The starting design is a 74-residue minibinder against a DUF192 domain-containing protein from Rhizobiaceae.

Target sequence: MIAHGSKEVTTMFLLKAITLVSLLNANCDVAAIEIAKRPLIVMVANASDERSRGLMRRRVLSPFDGMIFAYDSPHHVRLWMQDTPLPLDMLFFDGNGRLVSLHRNAVPLDQAPIDGGSNVQYVVELQAGGHPDILAEPNILELNACNGILVDEQLRNKTRRPIP

Starting design: MSEDEKLEKEMIEYYSKYGIEIEKKDGAYVISFKLGDESGSITIRSKNPPVALYFTYLIGKKLVEEIEEEKKKQ

In silico complex, binder last:
């Protein structure tokens, strides 16, 4: 009964892909996305404070694959790994979901800026090495669903282990 | 029973086989699980029930994958 793959899951729940601009909705806290037709579930950073925080001090992504950063408009994006203990792969996309640039194996805690390039509107950060099929051909970014209701504190892993 | 209620019931029964317990409470799905020596819970709330069900399904699917990966280590 339970299907595999993003197409089968979308059909099973009678859902359709929606536009990427839906990520900018303040009630979008988690998103079901695809990259290269591979399904991912990600946390959403679409407010200035959320984007600045990113995955800082987070040691466990489970059950999420990563985080998507959504900006109001395309611009030149630079990121860093300040206070970010997880090694990450960073994928930088334009407003149409086409890859602008890719940065593999961002070094934990490194404060050197990572240049994502111009015309970037969305950034997806994934556990480094966790999604080799996506990283091989990381186009196109698509949004399948966005949850408009807040996820409570327990999705932030505060109830598991304290961060050292 | 609606299609969404059918999917909900099938989903809950399926994930229970993996020790993933899903409870519908006050307009939310509470997902409880064990992963190795750790346990946790996740609460999904939505004013749009089909979307909440969809995200609950996706989280469960990811947890099953992680549980099965943990089994392969031993």
């Amino acid at each position: 009964m339970i299907a595999h793959g993003s197409k089968e899951v979308t059909t099973m729940f009678l859902l359709k892909a929606i536009t990427l601009v839906s990520l900018l909705n303040a009630n979008c806290d988690v998103a079901a996305i695809e990259i290269a037709k591979r399904p991912l579930i990600v946390m959403v950073a679409n407010a200035s404070d959320e984007r600045s925080r990113g995955l800082m001090r987070r040691r466990v992504l489970s059950p999420f694959d990563g985080m998507i950063f959504a900006y109001d408009s395309p611009h030149h994006v630079r990121l860093w790994m300040q206070d970010t203990p997880l090694p990450l792969d960073m994928l930088f996309f334009d407003g149409n979901g086409r890859l602008v640039s890719l940065h593999r194996n961002a070094v934990p805690l490194d404060q050197a800026p990572i240049d994502g390039g111009s015309n970037v509107q969305y950034v997806v950060e994934l556990q480094a090495g966790g999604h080799p099929d996506i990283l091989a051909e990381p186009n196109i970014l698509e949004l399948n669903a966005c949850n408009g209701i807040l996820v409570d504190e327990q999705l932030r892993n505060k109830t598991r282990r304290p961060i050292p | 029973m609606s299609e969404d209620e059918k999917l909900e019931k099938e989903m809950i029964e399926y994930y229970s086989k993996y020790g993933i317990e899903i409870e519908k409470k006050d307009g939310a799905y509470v997902i409880s699980f064990k992963l190795g020596d750790e346990s946790g819970s996740i609460t999904i709330r939505s004013k749009n029930p089909p979307v909440a069900l969809y995200f609950t399904y996706l989280i469960g699917k990811k947890l099953v994958e992680e549980i099965e990966e943990e089994k392969k280590k031993q």

All structures and binding outcomes here are computed predictions, and none has been measured.

The binder sits mainly on its second helix. Its L53, Y54 and Y57 meet target F13, its F55 and L58 reach target I41, and its I59, K62 and L63 gather around target P63. The first helix and third strand add further contacts. This design begins as the current lead, against which each trial is compared.

## Trial 1: position 58

Assume L to F at position 58 is introduced. Is binding predicted to drop? Yes, it is. Binder L58, in the second helix, rests against target I41, whereas the variant cannot be placed reliably. The rigid ring may be too bulky here.

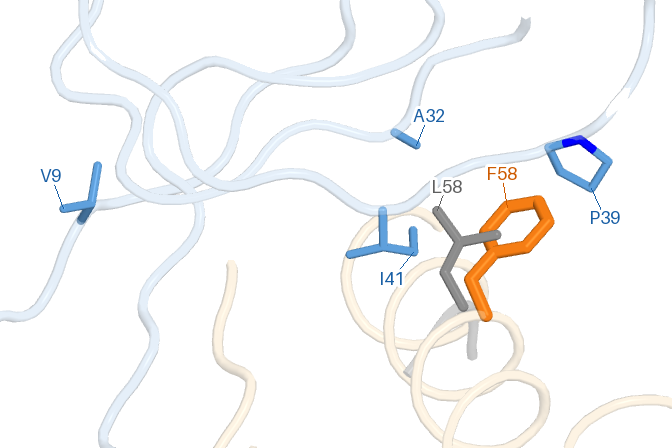
L to F at position 58 near target A32 and I41, with the old side chain gray, the new one orange and target residues blue. Only one of the repeated predictions is pictured each time, with dashes for its possible hydrogen bonds; the text goes by what most predictions agree on, which may be fewer bonds.

## Trial 2: position 62

Does K to V at position 62 hurt predicted binding? Yes, it does. Binder K62 lies against target P63 and forms a salt bridge with target D65. Valine has neither the reach nor the charge for that bridge, which may explain why no dependable pose emerges.

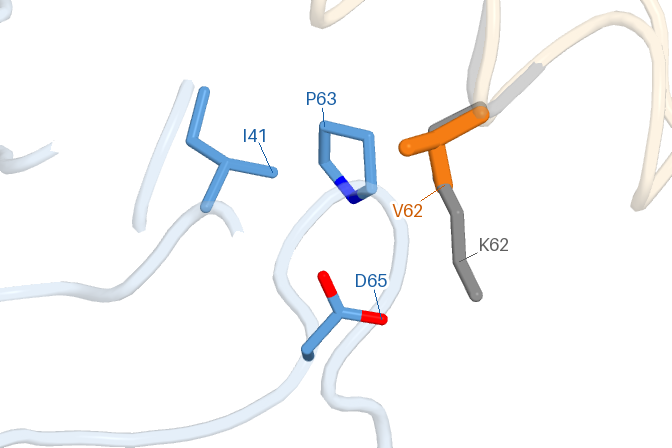
K to V at position 62, overlaid on the earlier pose, near target P63 and D65.

## Trial 3: positions 47 and 54

Is predicted binding gained or reduced with K to M at position 47 and Y to D at position 54? Reduced, and the placement becomes uncertain. Binder K47, in a loop, has no stable contact, while Y54 nestles among target V9, F13, L15 and A32. A charge in that hydrophobic patch is the likelier cause, though the edits are not separated.

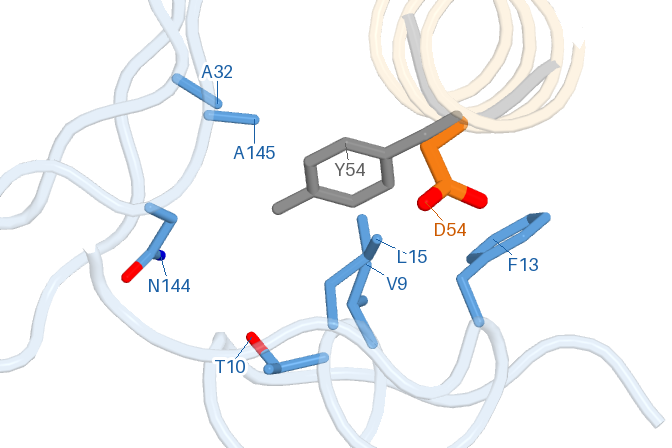
Y to D at position 54, overlaid on the earlier pose, near target V9, F13, L15 and A32.

## Trial 4: position 55

Assume F to I at position 55 is introduced. Is binding predicted to drop? No, it is predicted to rise, and this variant becomes the current lead. Binder F55 spreads across target V30 to A32, I41 and A145 to N147, whereas isoleucine keeps only I41. Elsewhere, binder F33 gains target L155, and binder I42 gains target F64 and L150. The smaller side chain may let the binder's strands settle closer.

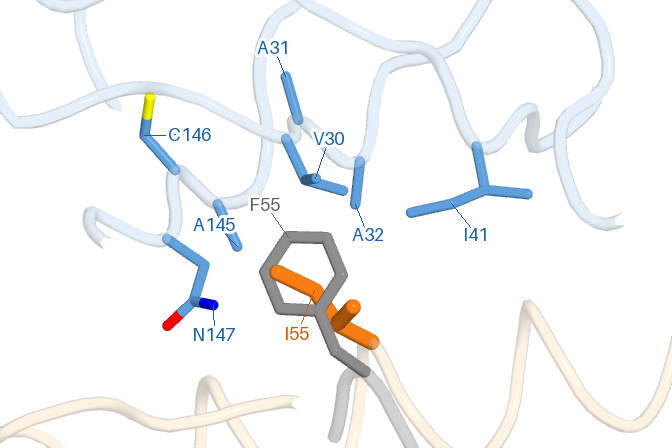
F to I at position 55, near target V30, A32, I41 and N147.

## Trial 5: position 42

Does I to K at position 42 hurt predicted binding? Yes, severely. Binder I42, on the third strand, leans on target F64 and L150. Lysine brings a charge to these nonpolar partners, a plausible reason why the variant finds no convincing pose.

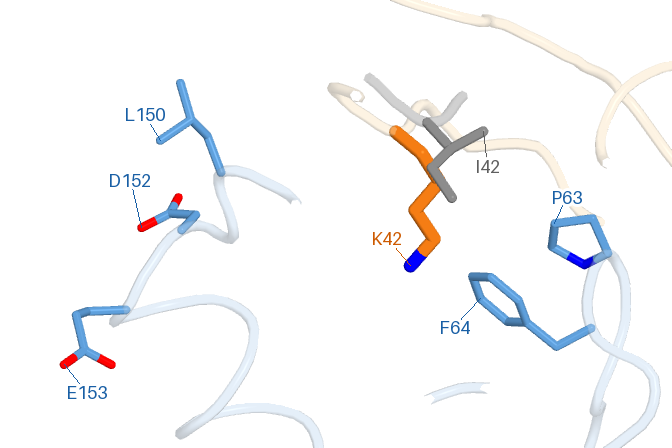
I to K at position 42, near target F64 and L150.

## Trial 6: position 58

Is predicted binding gained or reduced with L to A at position 58? Reduced. Leucine touches target A32 and I41, but alanine reaches only I41. The binder shifts, and its L7 loses target M12 and F13. Since phenylalanine also fares worse, this site seems to favor a medium-sized side chain.

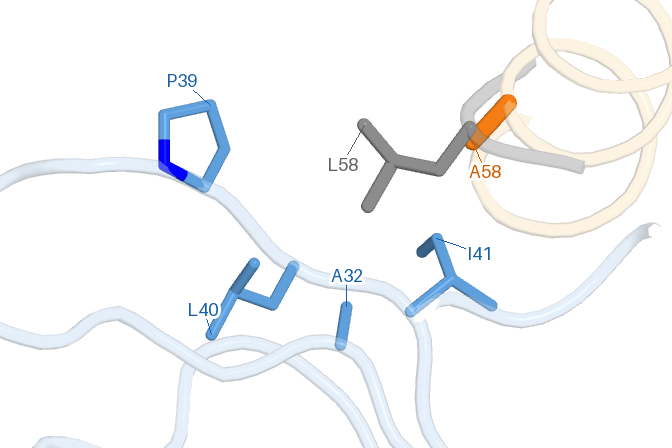
L to A at position 58, near target A32 and I41.

## Trial 7: position 57

Assume Y to W at position 57 is introduced. Is binding predicted to drop? No, it is predicted to stay about level, and the edit is not kept. Both rings lie against target I2, V9 and F13, suggesting that either aromatic serves. Binder Y54 gains target A145 while binder L58 loses target I41.

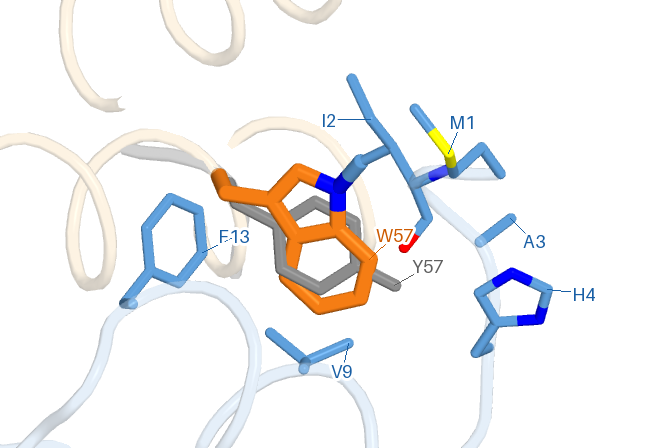
Y to W at position 57, near target I2, V9 and F13.

## Trial 8: position 33

Does F to Y at position 33 hurt predicted binding? No, it helps, and the edit joins I55 in the current lead. Binder F33, on the second strand, contacts target L155, while tyrosine only grazes target S62 and P63. Its hydroxyl may suit a partly exposed site, but the contacts do not explain the gain.

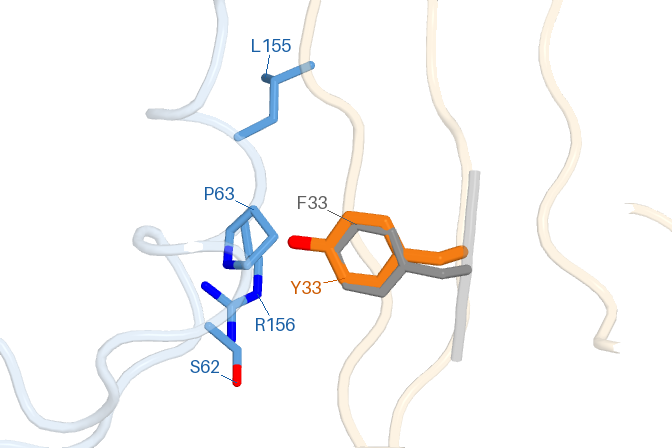
F to Y at position 33, near target S62, P63 and L155.

## Trial 9: position 7

Is predicted binding gained or reduced with L to I at position 7? Neither; it is essentially unchanged, so leucine stays. From the binder's first helix, both of these equally sized, nonpolar side chains touch target M12 and F13.

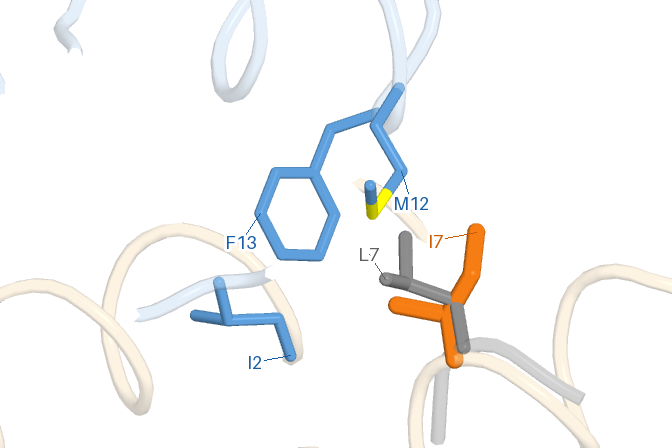
L to I at position 7, near target M12 and F13.

## Trial 10: positions 7 and 63

Assume L to I at position 7 and L to N at position 63 are introduced together. Is binding predicted to drop? Yes, sharply. Binder I7 keeps target M12 and F13, but polar N63 gives up leucine's hold on target P63. Because the position 7 edit is neutral alone, the lost nonpolar contact at 63 is the probable cause.

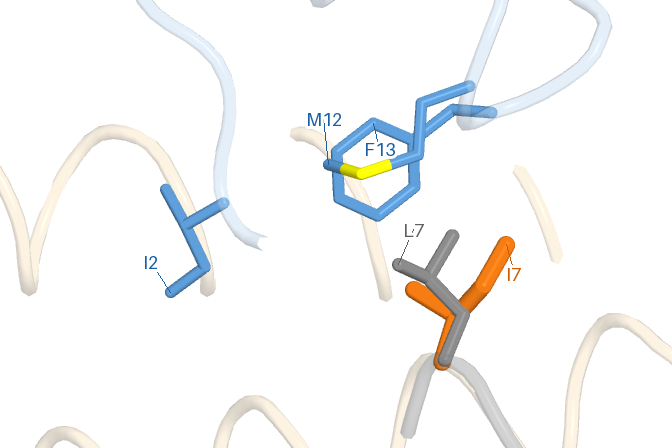
L to I at position 7, near target I2, M12 and F13.

## Trial 11: positions 53 and 55

Do L to G at position 53 and I to F at position 55 hurt predicted binding? Yes, greatly. Glycine scarcely reaches target F13, which leucine covers, and may loosen the helix. Binder F55 regains most of its broad footprint, but binder I42 loses target F64, echoing trial 4 in reverse. Both edits may contribute.

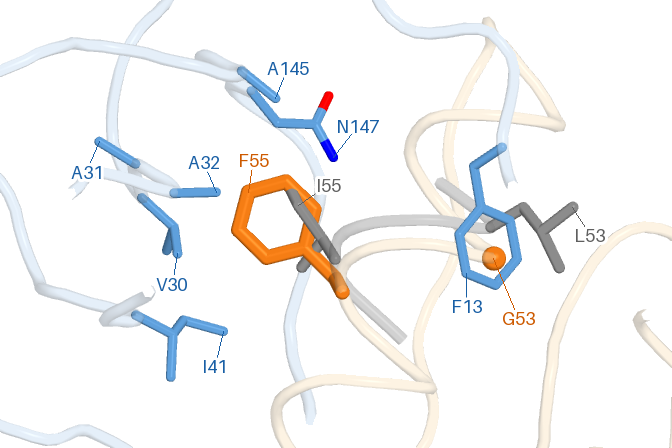
L to G at position 53 and I to F at position 55, near target F13, A32 and I41.

## Trial 12: positions 53 and 57

Is predicted binding gained or reduced with L to I at position 53 and Y to V at position 57? Reduced. Binder L53 meets target F13, and Y57 meets target I2, V9 and F13, yet neither replacement keeps a lasting contact. Both branch near the backbone, which may limit reach and strain the helix; their separate effects are unknown.

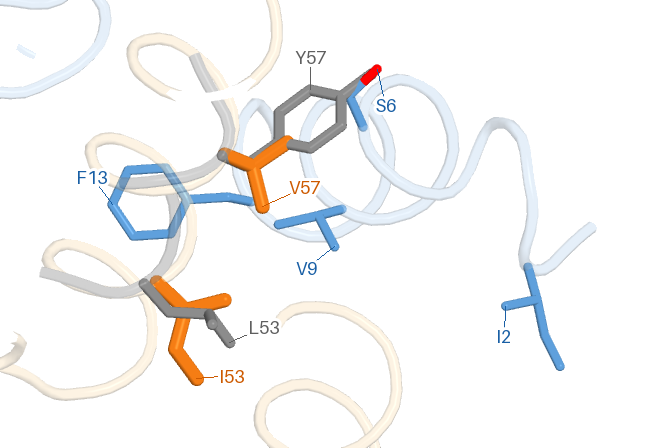
L to I at position 53 and Y to V at position 57, near target I2, V9 and F13.

## Trial 13: position 54

Assume Y to G at position 54 is introduced. Is binding predicted to drop? Yes, it is. Tyrosine fills the space between target F13, L15 and A32, while glycine only brushes L15. Binder S39 gains hydrogen bonds to the backbone of target R156, apparently too little to offset the missing ring and the first helix's lost contacts with target I2 and M12.

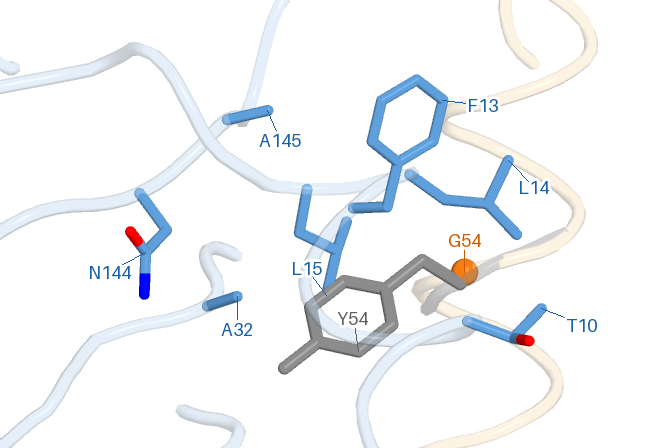
Y to G at position 54, near target F13, L15 and A32.

## Trial 14: position 35

Does L to F at position 35 hurt predicted binding? No, it is essentially unchanged, and the edit is left behind. Either side chain on the binder's second strand only skims target S62, so the position appears peripheral.

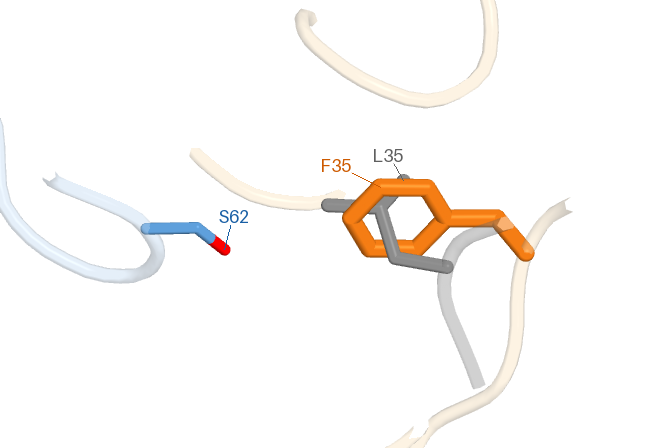
L to F at position 35, near target S62.

## Trial 15: position 54

Is predicted binding gained or reduced with Y to W at position 54? Greatly reduced. Tryptophan keeps target F13 and L15 but trades A32 for A145, and binder Y57 loses target I2. The larger ring may fit poorly and displace its neighbors. With glycine also worse, shape seems to matter here.

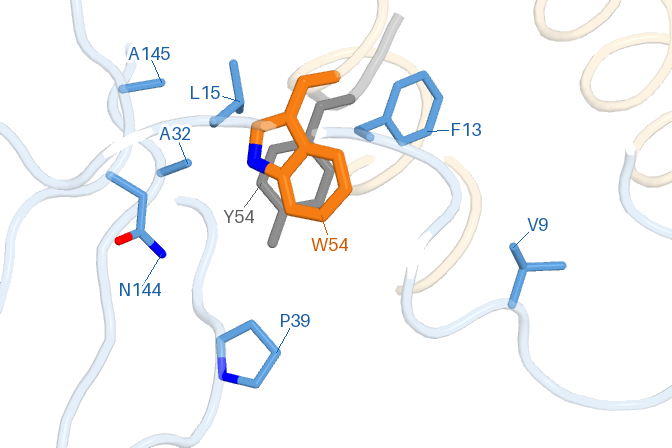
Y to W at position 54, near target F13, L15, A32 and A145.

## Trial 16: positions 62 and 66

Assume K to Y at position 62 and E to L at position 66 are introduced. Is binding predicted to drop? Yes, steeply, with no trustworthy pose. In the current lead, binder K62 runs along target P63 to D65, while E66 lightly touches target S62. Losing the salt bridge to target D65 would fit trial 2, though the edit at 66 may share the blame.

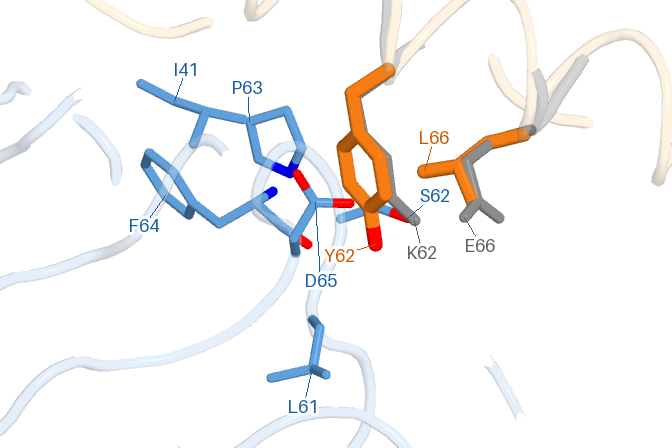
K to Y at position 62 and E to L at position 66, overlaid on the earlier pose, near target S62, P63 and D65.

## Trial 17: position 41

Does S to N at position 41 hurt predicted binding? No, it stays about the same, and serine remains. Binder S41, on the third strand, has only glancing contact with target D152 and E153. Asparagine hydrogen-bonds to target Q154, but backbone to backbone, which needs no particular side chain.

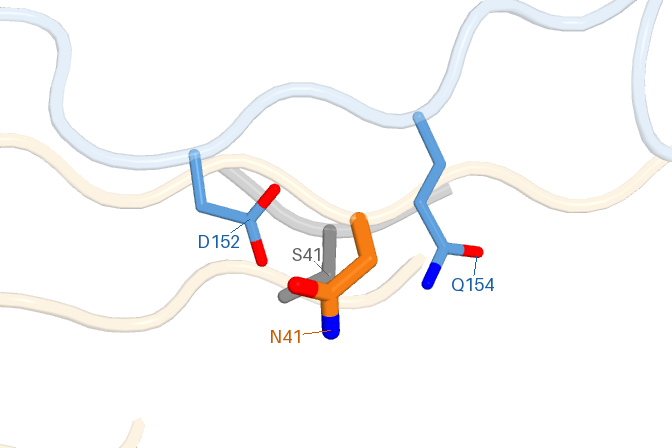
S to N at position 41, near target D152 and Q154.

## Trial 18: position 63

Is predicted binding gained or reduced with L to P at position 63? Reduced by a wide margin. The binder's proline touches target P63, as leucine does, but binder K62 loses its packing against target D65. Proline cannot donate a backbone hydrogen bond and probably distorts the helix.

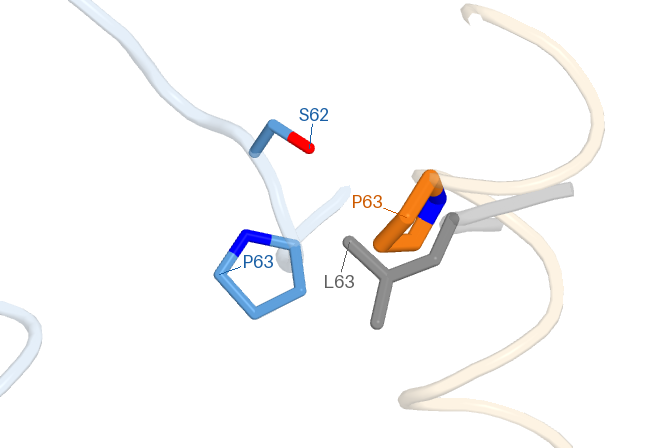
L to P at position 63, near target S62 and P63.

## Trial 19: positions 38 and 42

Assume E to D at position 38 and I to V at position 42 are introduced. Is binding predicted to drop? No, it is predicted to rise, and both edits enter the current lead. Binder E38 forms a salt bridge with target R156; the shorter D38 instead touches target L155 and hydrogen-bonds to N157. Binder I42 contacts target F64, V151 and E153, while V42 rests on P63.

Binder Y33 also gains target P63, and binder D37 and S39 form backbone hydrogen bonds with target K158 and R156. Shorter side chains may let the strands pair more closely, though neither edit can be credited alone.

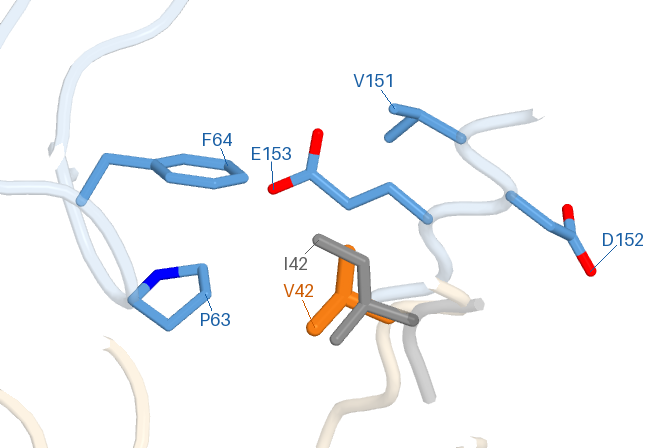
I to V at position 42, near target P63, F64, V151 and E153.

## The final design

The best design overall carries F to Y at position 33, E to D at position 38, I to V at position 42 and F to I at position 55. It is predicted to bind far better than the start, with a confidently modelled interface.

Final design: MSEDEKLEKEMIEYYSKYGIEIEKKDGAYVISYKLGDDSGSVTIRSKNPPVALYITYLIGKKLVEEIEEEKKKQ

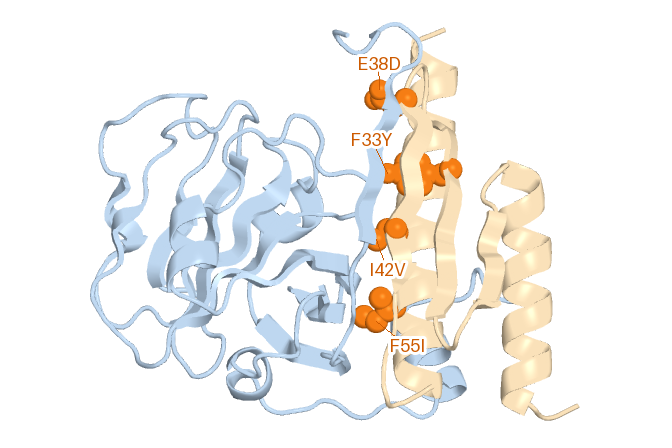
The final complex, with the target pale blue, the binder pale orange and the changed side chains as orange spheres.

## What this target wants

The predictions favor a second helix with well-fitted hydrophobic side chains. Binder L53, Y54 and an aromatic at 57 cover the patch around target F13, helped by leucine or isoleucine at 7. Beside target I41, they favor isoleucine over phenylalanine at 55, and leucine at 58.

Around target P63, they favor binder Y33, a compact nonpolar residue at 42 and leucine at 63, with K62 supplying the salt bridge to target D65. The binder's third strand and preceding loop pair with the target's backbone from D152 to K158, in a design combining D38 with V42. Binder positions 35 and 41 tolerate the edits tried.

The predictions argue against charges at the hydrophobic sites, oversized rings or very small residues at 54 and 58, losing the lysine at 62, and glycine or proline within the binding helix.